# Designing a nanobody against an Hpt domain-containing protein

The target is an Hpt domain-containing protein from Eisenbacteria bacterium, or possibly one domain of it: MDQSNTLIDHSHLEDVSGGDREFEAELMQEFVGSTPRLISDLAQAIVVGDVKRVEISSHTIKGSCRSLGAVLMADPCFQIEKAAREGSLENAPELLQQVQQQFDALCHYIERTWNVKAA

The starting binder is a 115-residue nanobody: EVQLVESGGGLVQAGESLRLSCAASGSVEDIYFVGWYRQPPGKQREGVAAIYFSGTKNYAESVKGRFAISKANAKNTVYLQMNSLRPEDTAVYYCKVLIDDGAYWGQGTQVTVSS

Predicted complex (target, then binder):
């Protein structure tokens, strides 16, 4: 396992982007720009106990992560989604903290690697 | 297994329009990203248009103002409206979707624009 692929699976990203660096930068910019609101929506759904909304919100964030190959961030999103599908939010607050930590790390990596800045 | 079927390609004259369709069939899970790509003769595949998870649409600079991506959620179908076609738009066009276990590509549809 290549340590440089820990945050982003670059082989997967290459499959998605076809090697187009400009398109990669657009995907990264969209991810950095849109994901804070998606995480905030997931957090709100967890607080109010809206299991269906948690499932949908975590599913959306997971998909964003997978489009970039962000496997470490995708995993806690998947765990939240799976548990919500089964009717449980018991571990969702703890997993959400992992999502936030991975997003913060990923944002730093993206900003350095693709020269993308969140507004 | 997910299968994507593109249709609507063909041979047209410069300045004309085509509408491509991409229909998902088989065991379709939720779709996180939808995009259209093209591979011109002798070149690498390139992105043309996309709908992101946020609902935002994006286009390659070369097609802005001429192409429009849309989707019909009830039909699991994505469209690419291609207006004011030019010979340089000649390519095999592919749709792509992302689901839990990765990207799935359609088999491609040929678009040929003669001058």
């Amino acid at each position: 396992m290549d340590q440089s692929n820990t945050l982003i699976d670059h082989s997967h990203l290459e499959d998605v982007s076809g090697g187009d660096r400009e398109f990669e930068a657009e995907l990264m910019q969209e991810f950095v720009g849109s994901t804070p609101r998606l995480i905030s929506d997931l957090a709100q759904a967890i607080v109010v106990g809206d299991v269906k909304r948690v499932e949908i919100s975590s599913h959306t964030i997971k998909g964003s992560c997978r489009s970039l190959g962000a496997v470490l961030m995708a995993d806690p999103c998947f765990q939240i989604e799976k548990a919500a599908r089964e009717g449980s939010l018991e571990n969702a607050p703890e997993l959400l903290q992992q999502v936030q930590q991975q997003f913060d790390a990923l944002c730093h990596y993206i900003e350095r690697t693709w020269n993308v800045k969140a507004a | 297994e997910v299968q994507l079927v593109e249709s609507g390609g063909g041979l047209v004259q410069a300045g004309e329009s085509l509408r491509l369709s991409c229909a998902a069939s088989g065991s379709v899970e939720d779709i996180y990203f939808v995009g259209w790509y093209r591979q011109p003769p002798g070149k690498q595949r390139e992105g043309v248009a996309a709908i992101y998870f946020s609902g935002t649409k994006n286009y390659a600079e070369s097609v802005k103002g001429r192409f429009a991506i849309s989707k019909a959620n009830a039909k699991n179908t994505v469209y690419l409206q291609m207006n004011s076609l030019r010979p340089e738009d000649t390519a095999v066009y592919y749709c792509k979707v992302l689901i839990d276990d990765g990207a799935y590509w359609g088999q491609g549809t040929q678009v040929t624009v003669s001058s």

The site is largely helical. Binder Asp30 and Tyr32, in CDR1, meet target His59. In CDR2, binder Tyr52 lies against target Leu27 and Glu30, while in CDR3, binder Asp100 pairs with target Arg66.

Numbering is sequential along each chain rather than by an antibody scheme, and residues are the binder's unless marked as the target's. All structures and binding effects are computed, not measured, and may be mistaken. Each design modifies the best one so far, called the working design.

## The central contacts and neighboring loops

Tyr52→Trp + Leu98→Val enlarges the CDR2 ring that touches target Leu27 and Glu30 and shortens a CDR3 side chain resting on target Ser67. Predicted binding is greatly improved, and this becomes the working design.

Trp52 keeps the tyrosine's contacts and also reaches target Ser64, Ser67 and Leu68, while Val98 meets target His12. The binder shifts, bringing Tyr32 to target Arg66, Tyr37 to target Ser17 and the Gly47 backbone to target Asp20. Phe53 leaves target Gly63 and Ser64, and Ser54 loses its hydrogen bond to target Glu30. The broader indole probably fills the space between helices better, although this design cannot divide the credit between the substitutions.

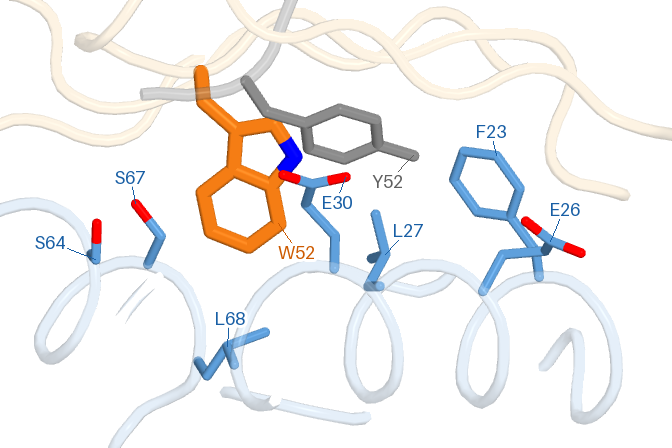
Tyr52→Trp is shown among target Leu27, Glu30, Ser64, Ser67 and Leu68, with the old side chain gray, the new one orange and target residues blue. Dashes in these pictures mark polar contacts in a single prediction; the discussion ignores those that don't recur across predictions.

Phe33→Tyr + Val98→Thr introduces a hydroxyl at each position. Phe33, in CDR1, touches target Val16, Leu27 and Ser67, and Val98 touches target His12. The calculation strongly disfavors the pair. It yields no reliable bound arrangement, so contacts cannot explain the result, though burying a hydroxyl without a partner is generally costly.

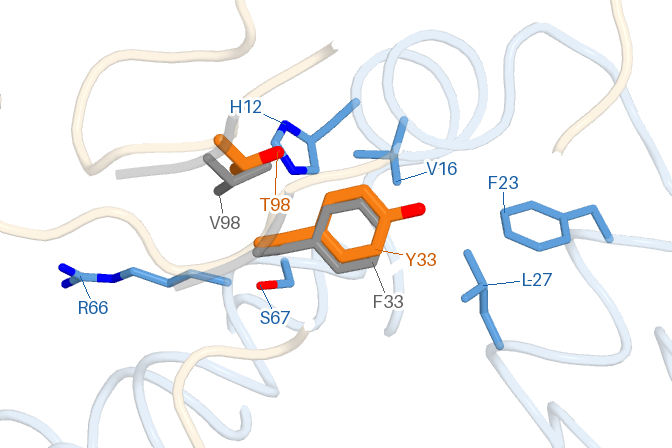
Phe33→Tyr + Val98→Thr is shown with target His12, Val16, Leu27 and Ser67.

Lys57→Thr replaces a CDR2 residue that has no persistent contact with the target. Predicted binding is improved, and Thr57 is carried forward. Threonine makes no lasting contact either, so the effect may be indirect: its β-branched side chain could steady the strand leaving CDR2.

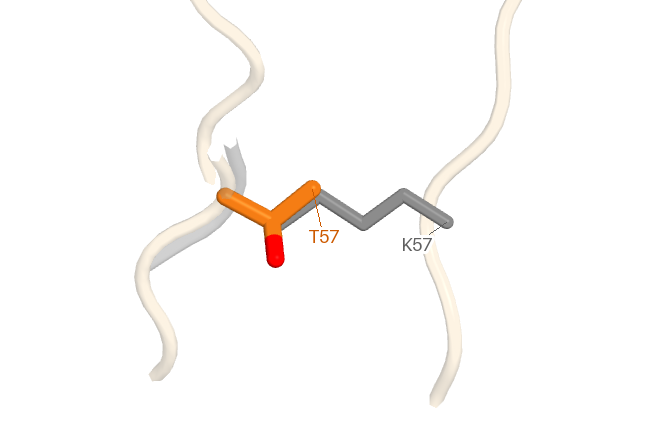
Lys57→Thr is shown, with no target residue close enough to draw.

Tyr32→Gly removes a CDR1 side chain that lies against target His59, Gly63 and Arg66 and hydrogen-bonds to target Lys62. Predicted binding is greatly reduced. The glycine backbone forms a hydrogen bond to target Ser67, while Tyr37 loses target Gly18. The new bond apparently cannot replace the surface the ring covers.

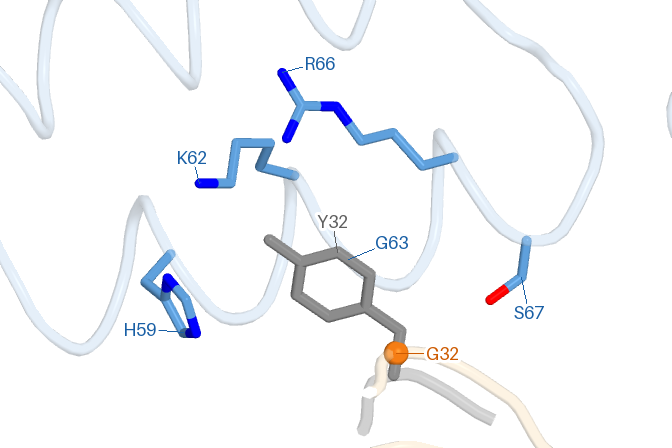
Tyr32→Gly is shown with target His59, Lys62, Gly63, Arg66 and Ser67.

Thr57→Gly strips the side chain from a position with no stable target partner. This design is strongly disfavored by the calculation, and its placement on the target is uncertain. Glycine's flexibility may loosen CDR2, which holds Trp52.

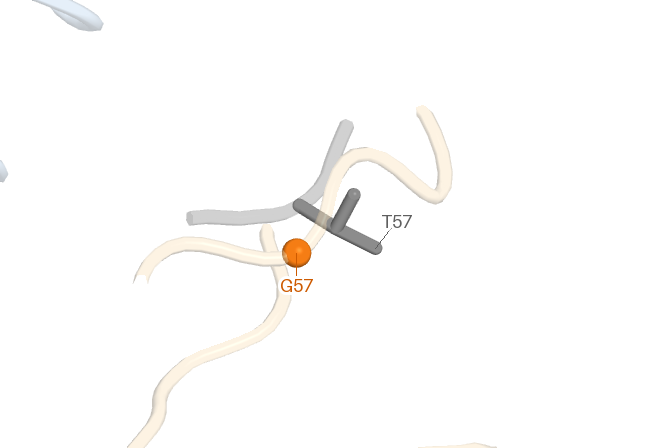
Thr57→Gly is shown, with no target residue in drawing range.

Tyr32→Asn puts a small amide in place of the ring that spans target His59, Lys62, Gly63 and Arg66. Predicted binding is reduced. Asn32 touches only target Gly63, and Asp30 loses its hydrogen bond to target His59. Asparagine can form hydrogen bonds, but it seems too short to reach tyrosine's partners.

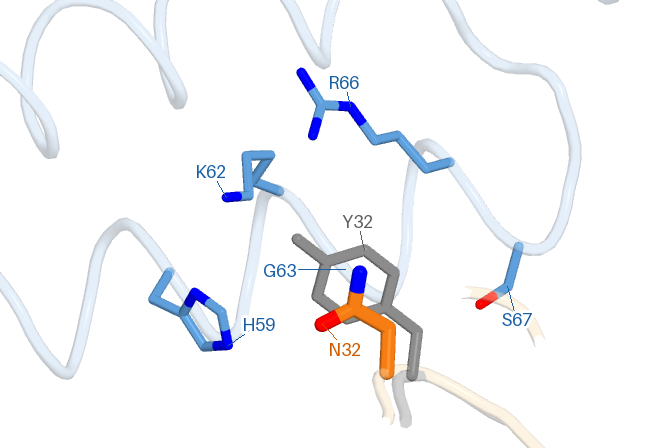
Tyr32→Asn is shown with target His59, Lys62, Gly63 and Arg66.

## CDR3 and the CDR2 turn

Asp100→Glu + Asp101→Gly alters adjacent CDR3 acids. Asp100 forms a salt bridge with target Arg66, whereas Asp101 has no regular target partner. The calculation favors the pair, and both enter the working design.

Glu100 bridges to both target Lys62 and Arg66, Gly101 stays clear of the target, and Lys96 loses a hydrogen bond to the backbone of target Asp15. Glutamate's extra methylene probably brings its charge within reach of both basic groups, but glycine may also help by letting the loop turn more easily.

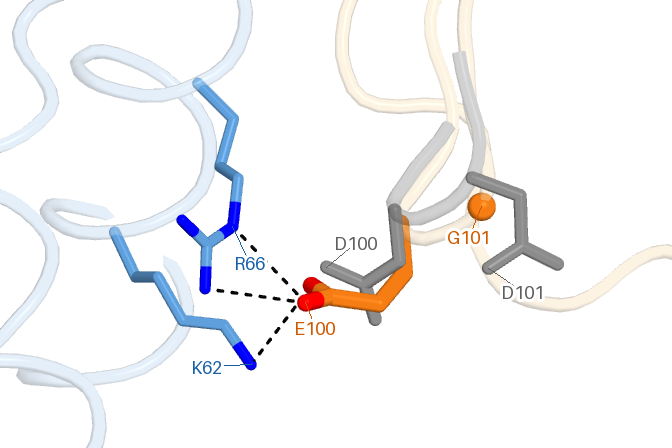
Asp100→Glu + Asp101→Gly is shown with target Lys62 and Arg66.

Val98→Leu restores the starting residue where valine now rests on target Ser67. Predicted binding is greatly reduced. Leucine touches target His12 as well as Ser67, but Tyr32 loses target Arg66 and Trp105 loses target Gly18. The added bulk may push neighboring contacts apart, which suggests that valine contributes to the earlier gain alongside Trp52.

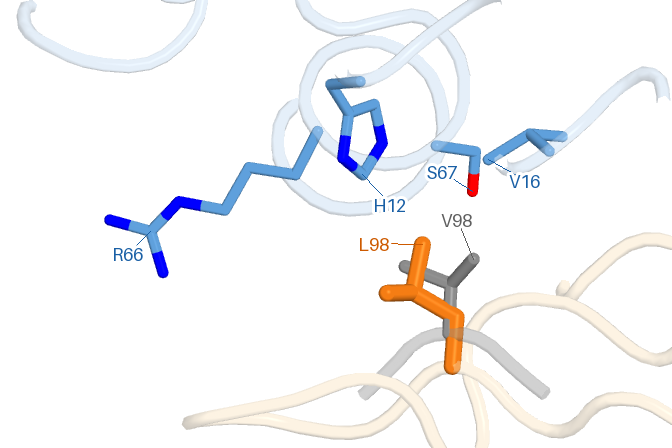
Val98→Leu is shown with target His12, Val16, Arg66 and Ser67.

Ser54→Gly trims a CDR2 residue that only grazes target Thr60. The calculation strongly disfavors it. Glycine makes no lasting target contact, but so small a loss hardly explains the result. Serine may help hold the shape of the turn.

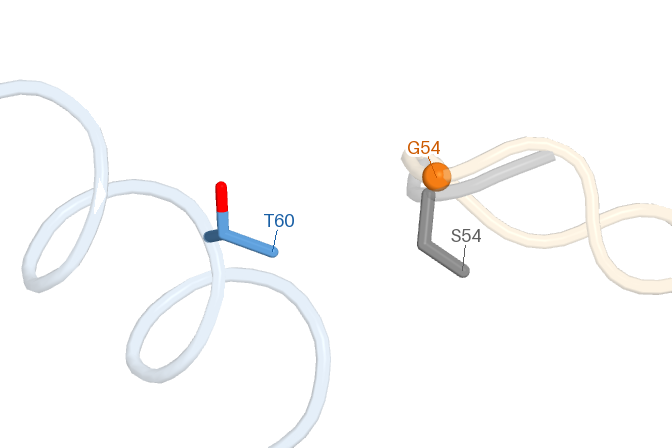
Ser54→Gly is shown beside target Thr60.

Val98→His substitutes a polar ring for the compact group against target Ser67. Predicted binding is sharply reduced. His98 meets target Val16, and Asn58 and Lys64 gain contacts with target Glu26. However, Tyr37 and Ala50 leave target Phe23, and Asp30 loses its bond to target His59. As with leucine, a larger residue seems to disturb how the binder sits.

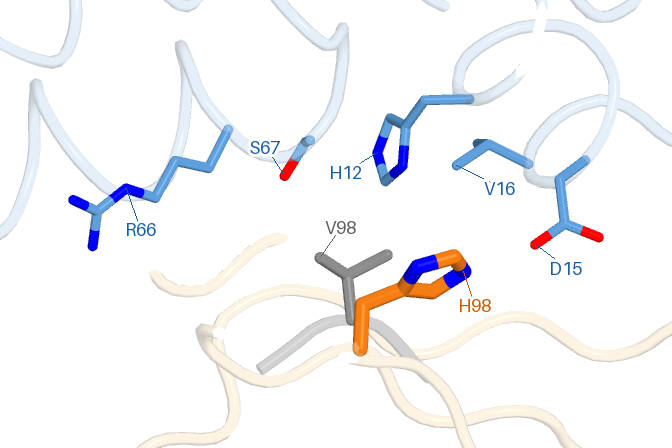
Val98→His is shown with target His12, Asp15, Val16, Arg66 and Ser67.

Thr57→Arg places a long, positive side chain where threonine now just brushes target Glu30. The design is strongly disfavored by the calculation. Arginine finds no stable partner, Ala50 loses target Phe23, and Trp105 loses target Gly18. Together with the lysine and glycine results, this points to a structural role for threonine's short, branched shape.

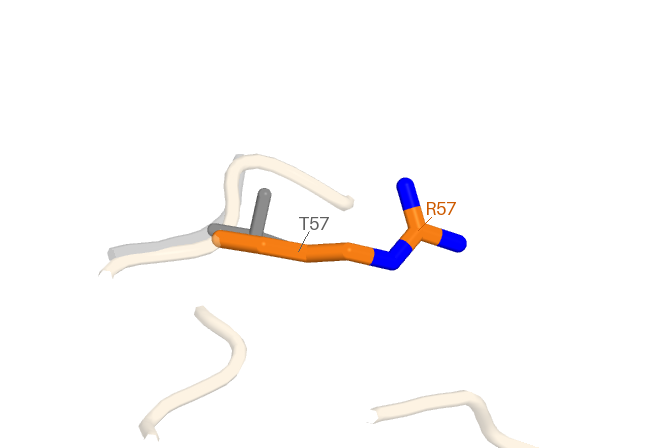
Thr57→Arg is shown, with no target residue near enough to include.

Ser54→Asp adds a negative charge at the light contact with target Thr60. Predicted binding is reduced. Aspartate only skims target Leu38 and Thr60, although Asn58 gains a hydrogen bond to target Glu30. The contacts leave the decline unexplained; serine may simply suit this turn better than aspartate or glycine.

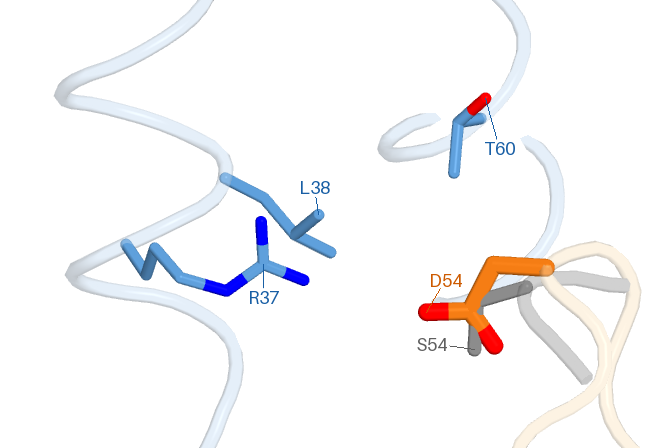
Ser54→Asp is shown with target Arg37, Leu38 and Thr60.

## The basic and acidic flanks

Phe53→Ile + Glu100→Ile replaces both the CDR2 ring against target His59 and Thr60 and the CDR3 acid paired with target Lys62 and Arg66. Predicted binding is greatly reduced, and the nanobody adopts a different orientation. Ile53 scarcely reaches target Thr60 and Ser64, while Ile100 touches target Arg66 but cannot balance its charge. Lost aromatic packing, lost salt bridges or both could be responsible.

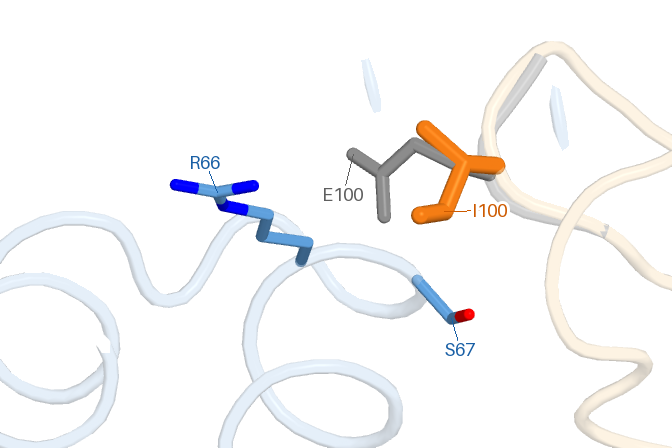
Glu100→Ile is shown with target Arg66 and Ser67, with the old binder superimposed on the new orientation.

Thr57→Ser + Asn58→Tyr changes the end of CDR2, where threonine grazes target Glu30 and asparagine lies against target Leu27 and Glu30. The calculation strongly disfavors this design and gives no dependable complex to inspect. Serine lacks threonine's branching, and tyrosine may crowd the helix, but neither effect is isolated.

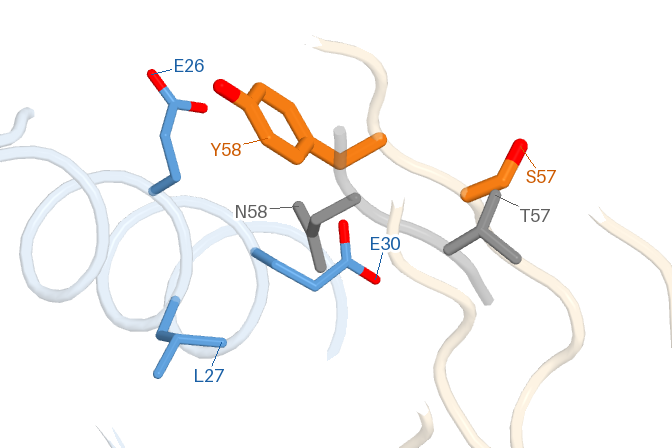
Thr57→Ser + Asn58→Tyr is shown with target Glu26, Leu27 and Glu30.

Tyr32→Asp exchanges the ring contacting target His59, Lys62, Gly63 and Arg66 for a short acid. Predicted binding is greatly reduced. Despite the basic residues nearby, Asp32 touches only target Gly63. Lys96 regains its bond to the backbone of target Asp15, but Asp30 loses its bond to target His59 and Trp105 leaves target Gly18. Complementary charge appears to be no substitute for the ring's reach and surface.

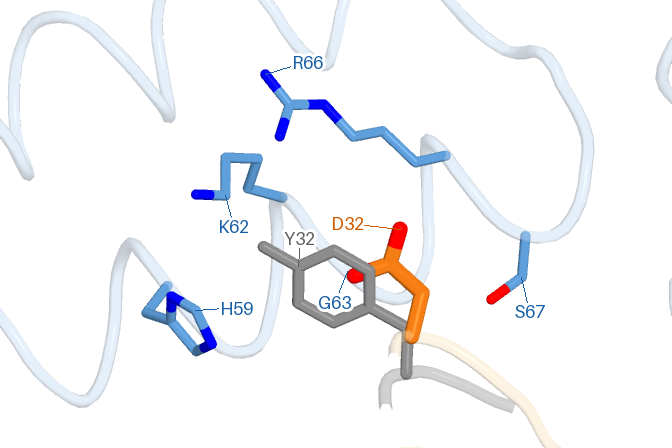
Tyr32→Asp is shown with target His59, Lys62, Gly63 and Arg66.

Tyr32→Glu + Val98→Ser puts a longer acid at the same tyrosine site and a small polar residue where valine meets target Ser67. The pair is strongly disfavored by the calculation. Glu32 reaches only target Gly63, and Ser98 makes faint contact with target Val16. Lys96 again bonds to the backbone of target Asp15, but hydrogen bonds from Asp30 to target His59 and from Trp105 to target Asp15 disappear. Losing the ring probably matters, as in the other designs at position 32, while serine's share is unknown.

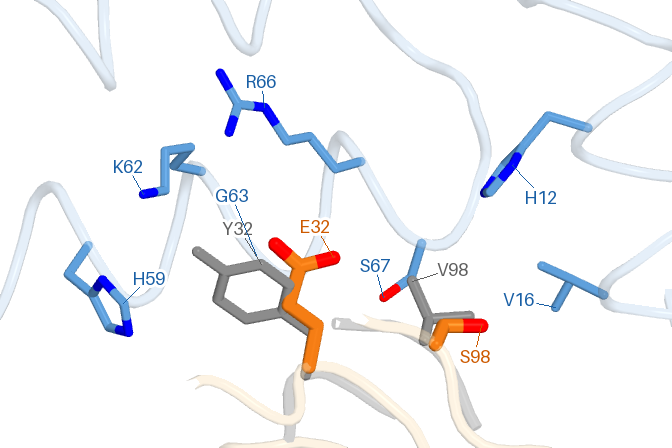
Tyr32→Glu + Val98→Ser is shown with target Val16, His59, Lys62, Gly63, Arg66 and Ser67.

Thr56→Ser removes a methyl group from a CDR2 residue lying against target Glu30. Predicted binding is improved, and the substitution is kept. Ser56 retains that contact and adds a hydrogen bond to the same glutamate, while Asn58 gains one to the backbone of target Glu26. Without the methyl, the hydroxyl may turn more freely toward the carboxylate.

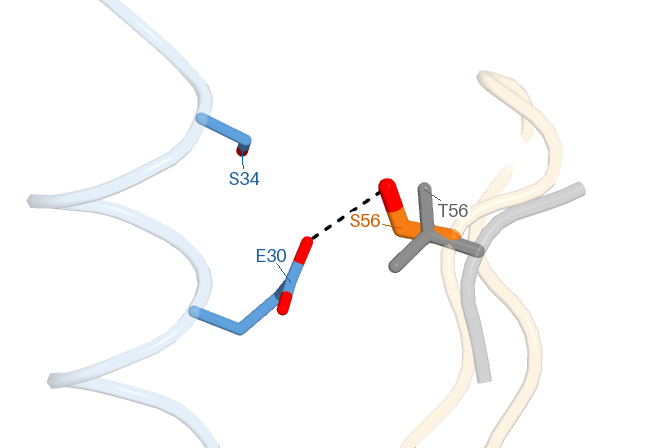
Thr56→Ser is shown with target Glu30 and Ser34.

## The whole interface

The best design overall carries Tyr52→Trp + Thr56→Ser + Lys57→Thr + Leu98→Val + Asp100→Glu + Asp101→Gly. Its predicted binding is greatly improved over the start, and its interface is modelled with confidence.

Its sequence is: EVQLVESGGGLVQAGESLRLSCAASGSVEDIYFVGWYRQPPGKQREGVAAIWFSGSTNYAESVKGRFAISKANAKNTVYLQMNSLRPEDTAVYYCKVVIEGGAYWGQGTQVTVSS

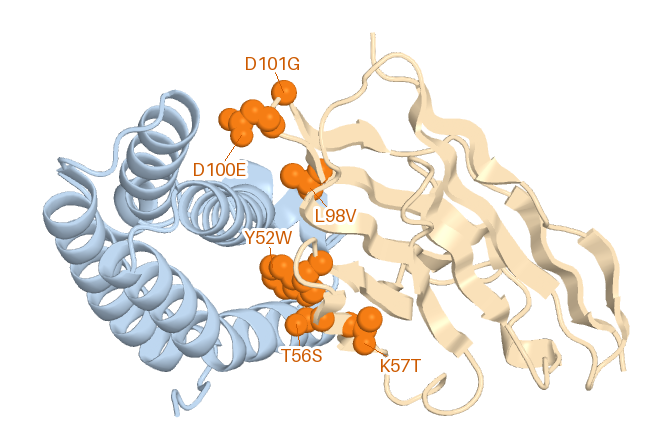
The final complex is shown with the target pale blue, the binder pale orange and side chains that differ from the start as orange spheres.

The predictions favor an aromatic core against this target: Trp52 across target Leu27 and Leu68, Phe33 against target Val16 and Leu27, and Tyr32 along target His59, Gly63 and Arg66. Phe53 adds packing at target Thr60, and framework Tyr37 and Trp105 cover the region around target Gly18. Around that core, they favor polar groups of suitable reach, with Glu100 for target Lys62 and Arg66, Lys96 for target Asp15, and Ser56 for target Glu30. They also prefer compact valine at 98, serine at 54 and threonine at 57, although the last two hardly touch the target.

The predictions argue against small or acidic replacements for Tyr32, larger residues at 98, glycine or aspartate at 54, and glycine or long basic side chains at 57.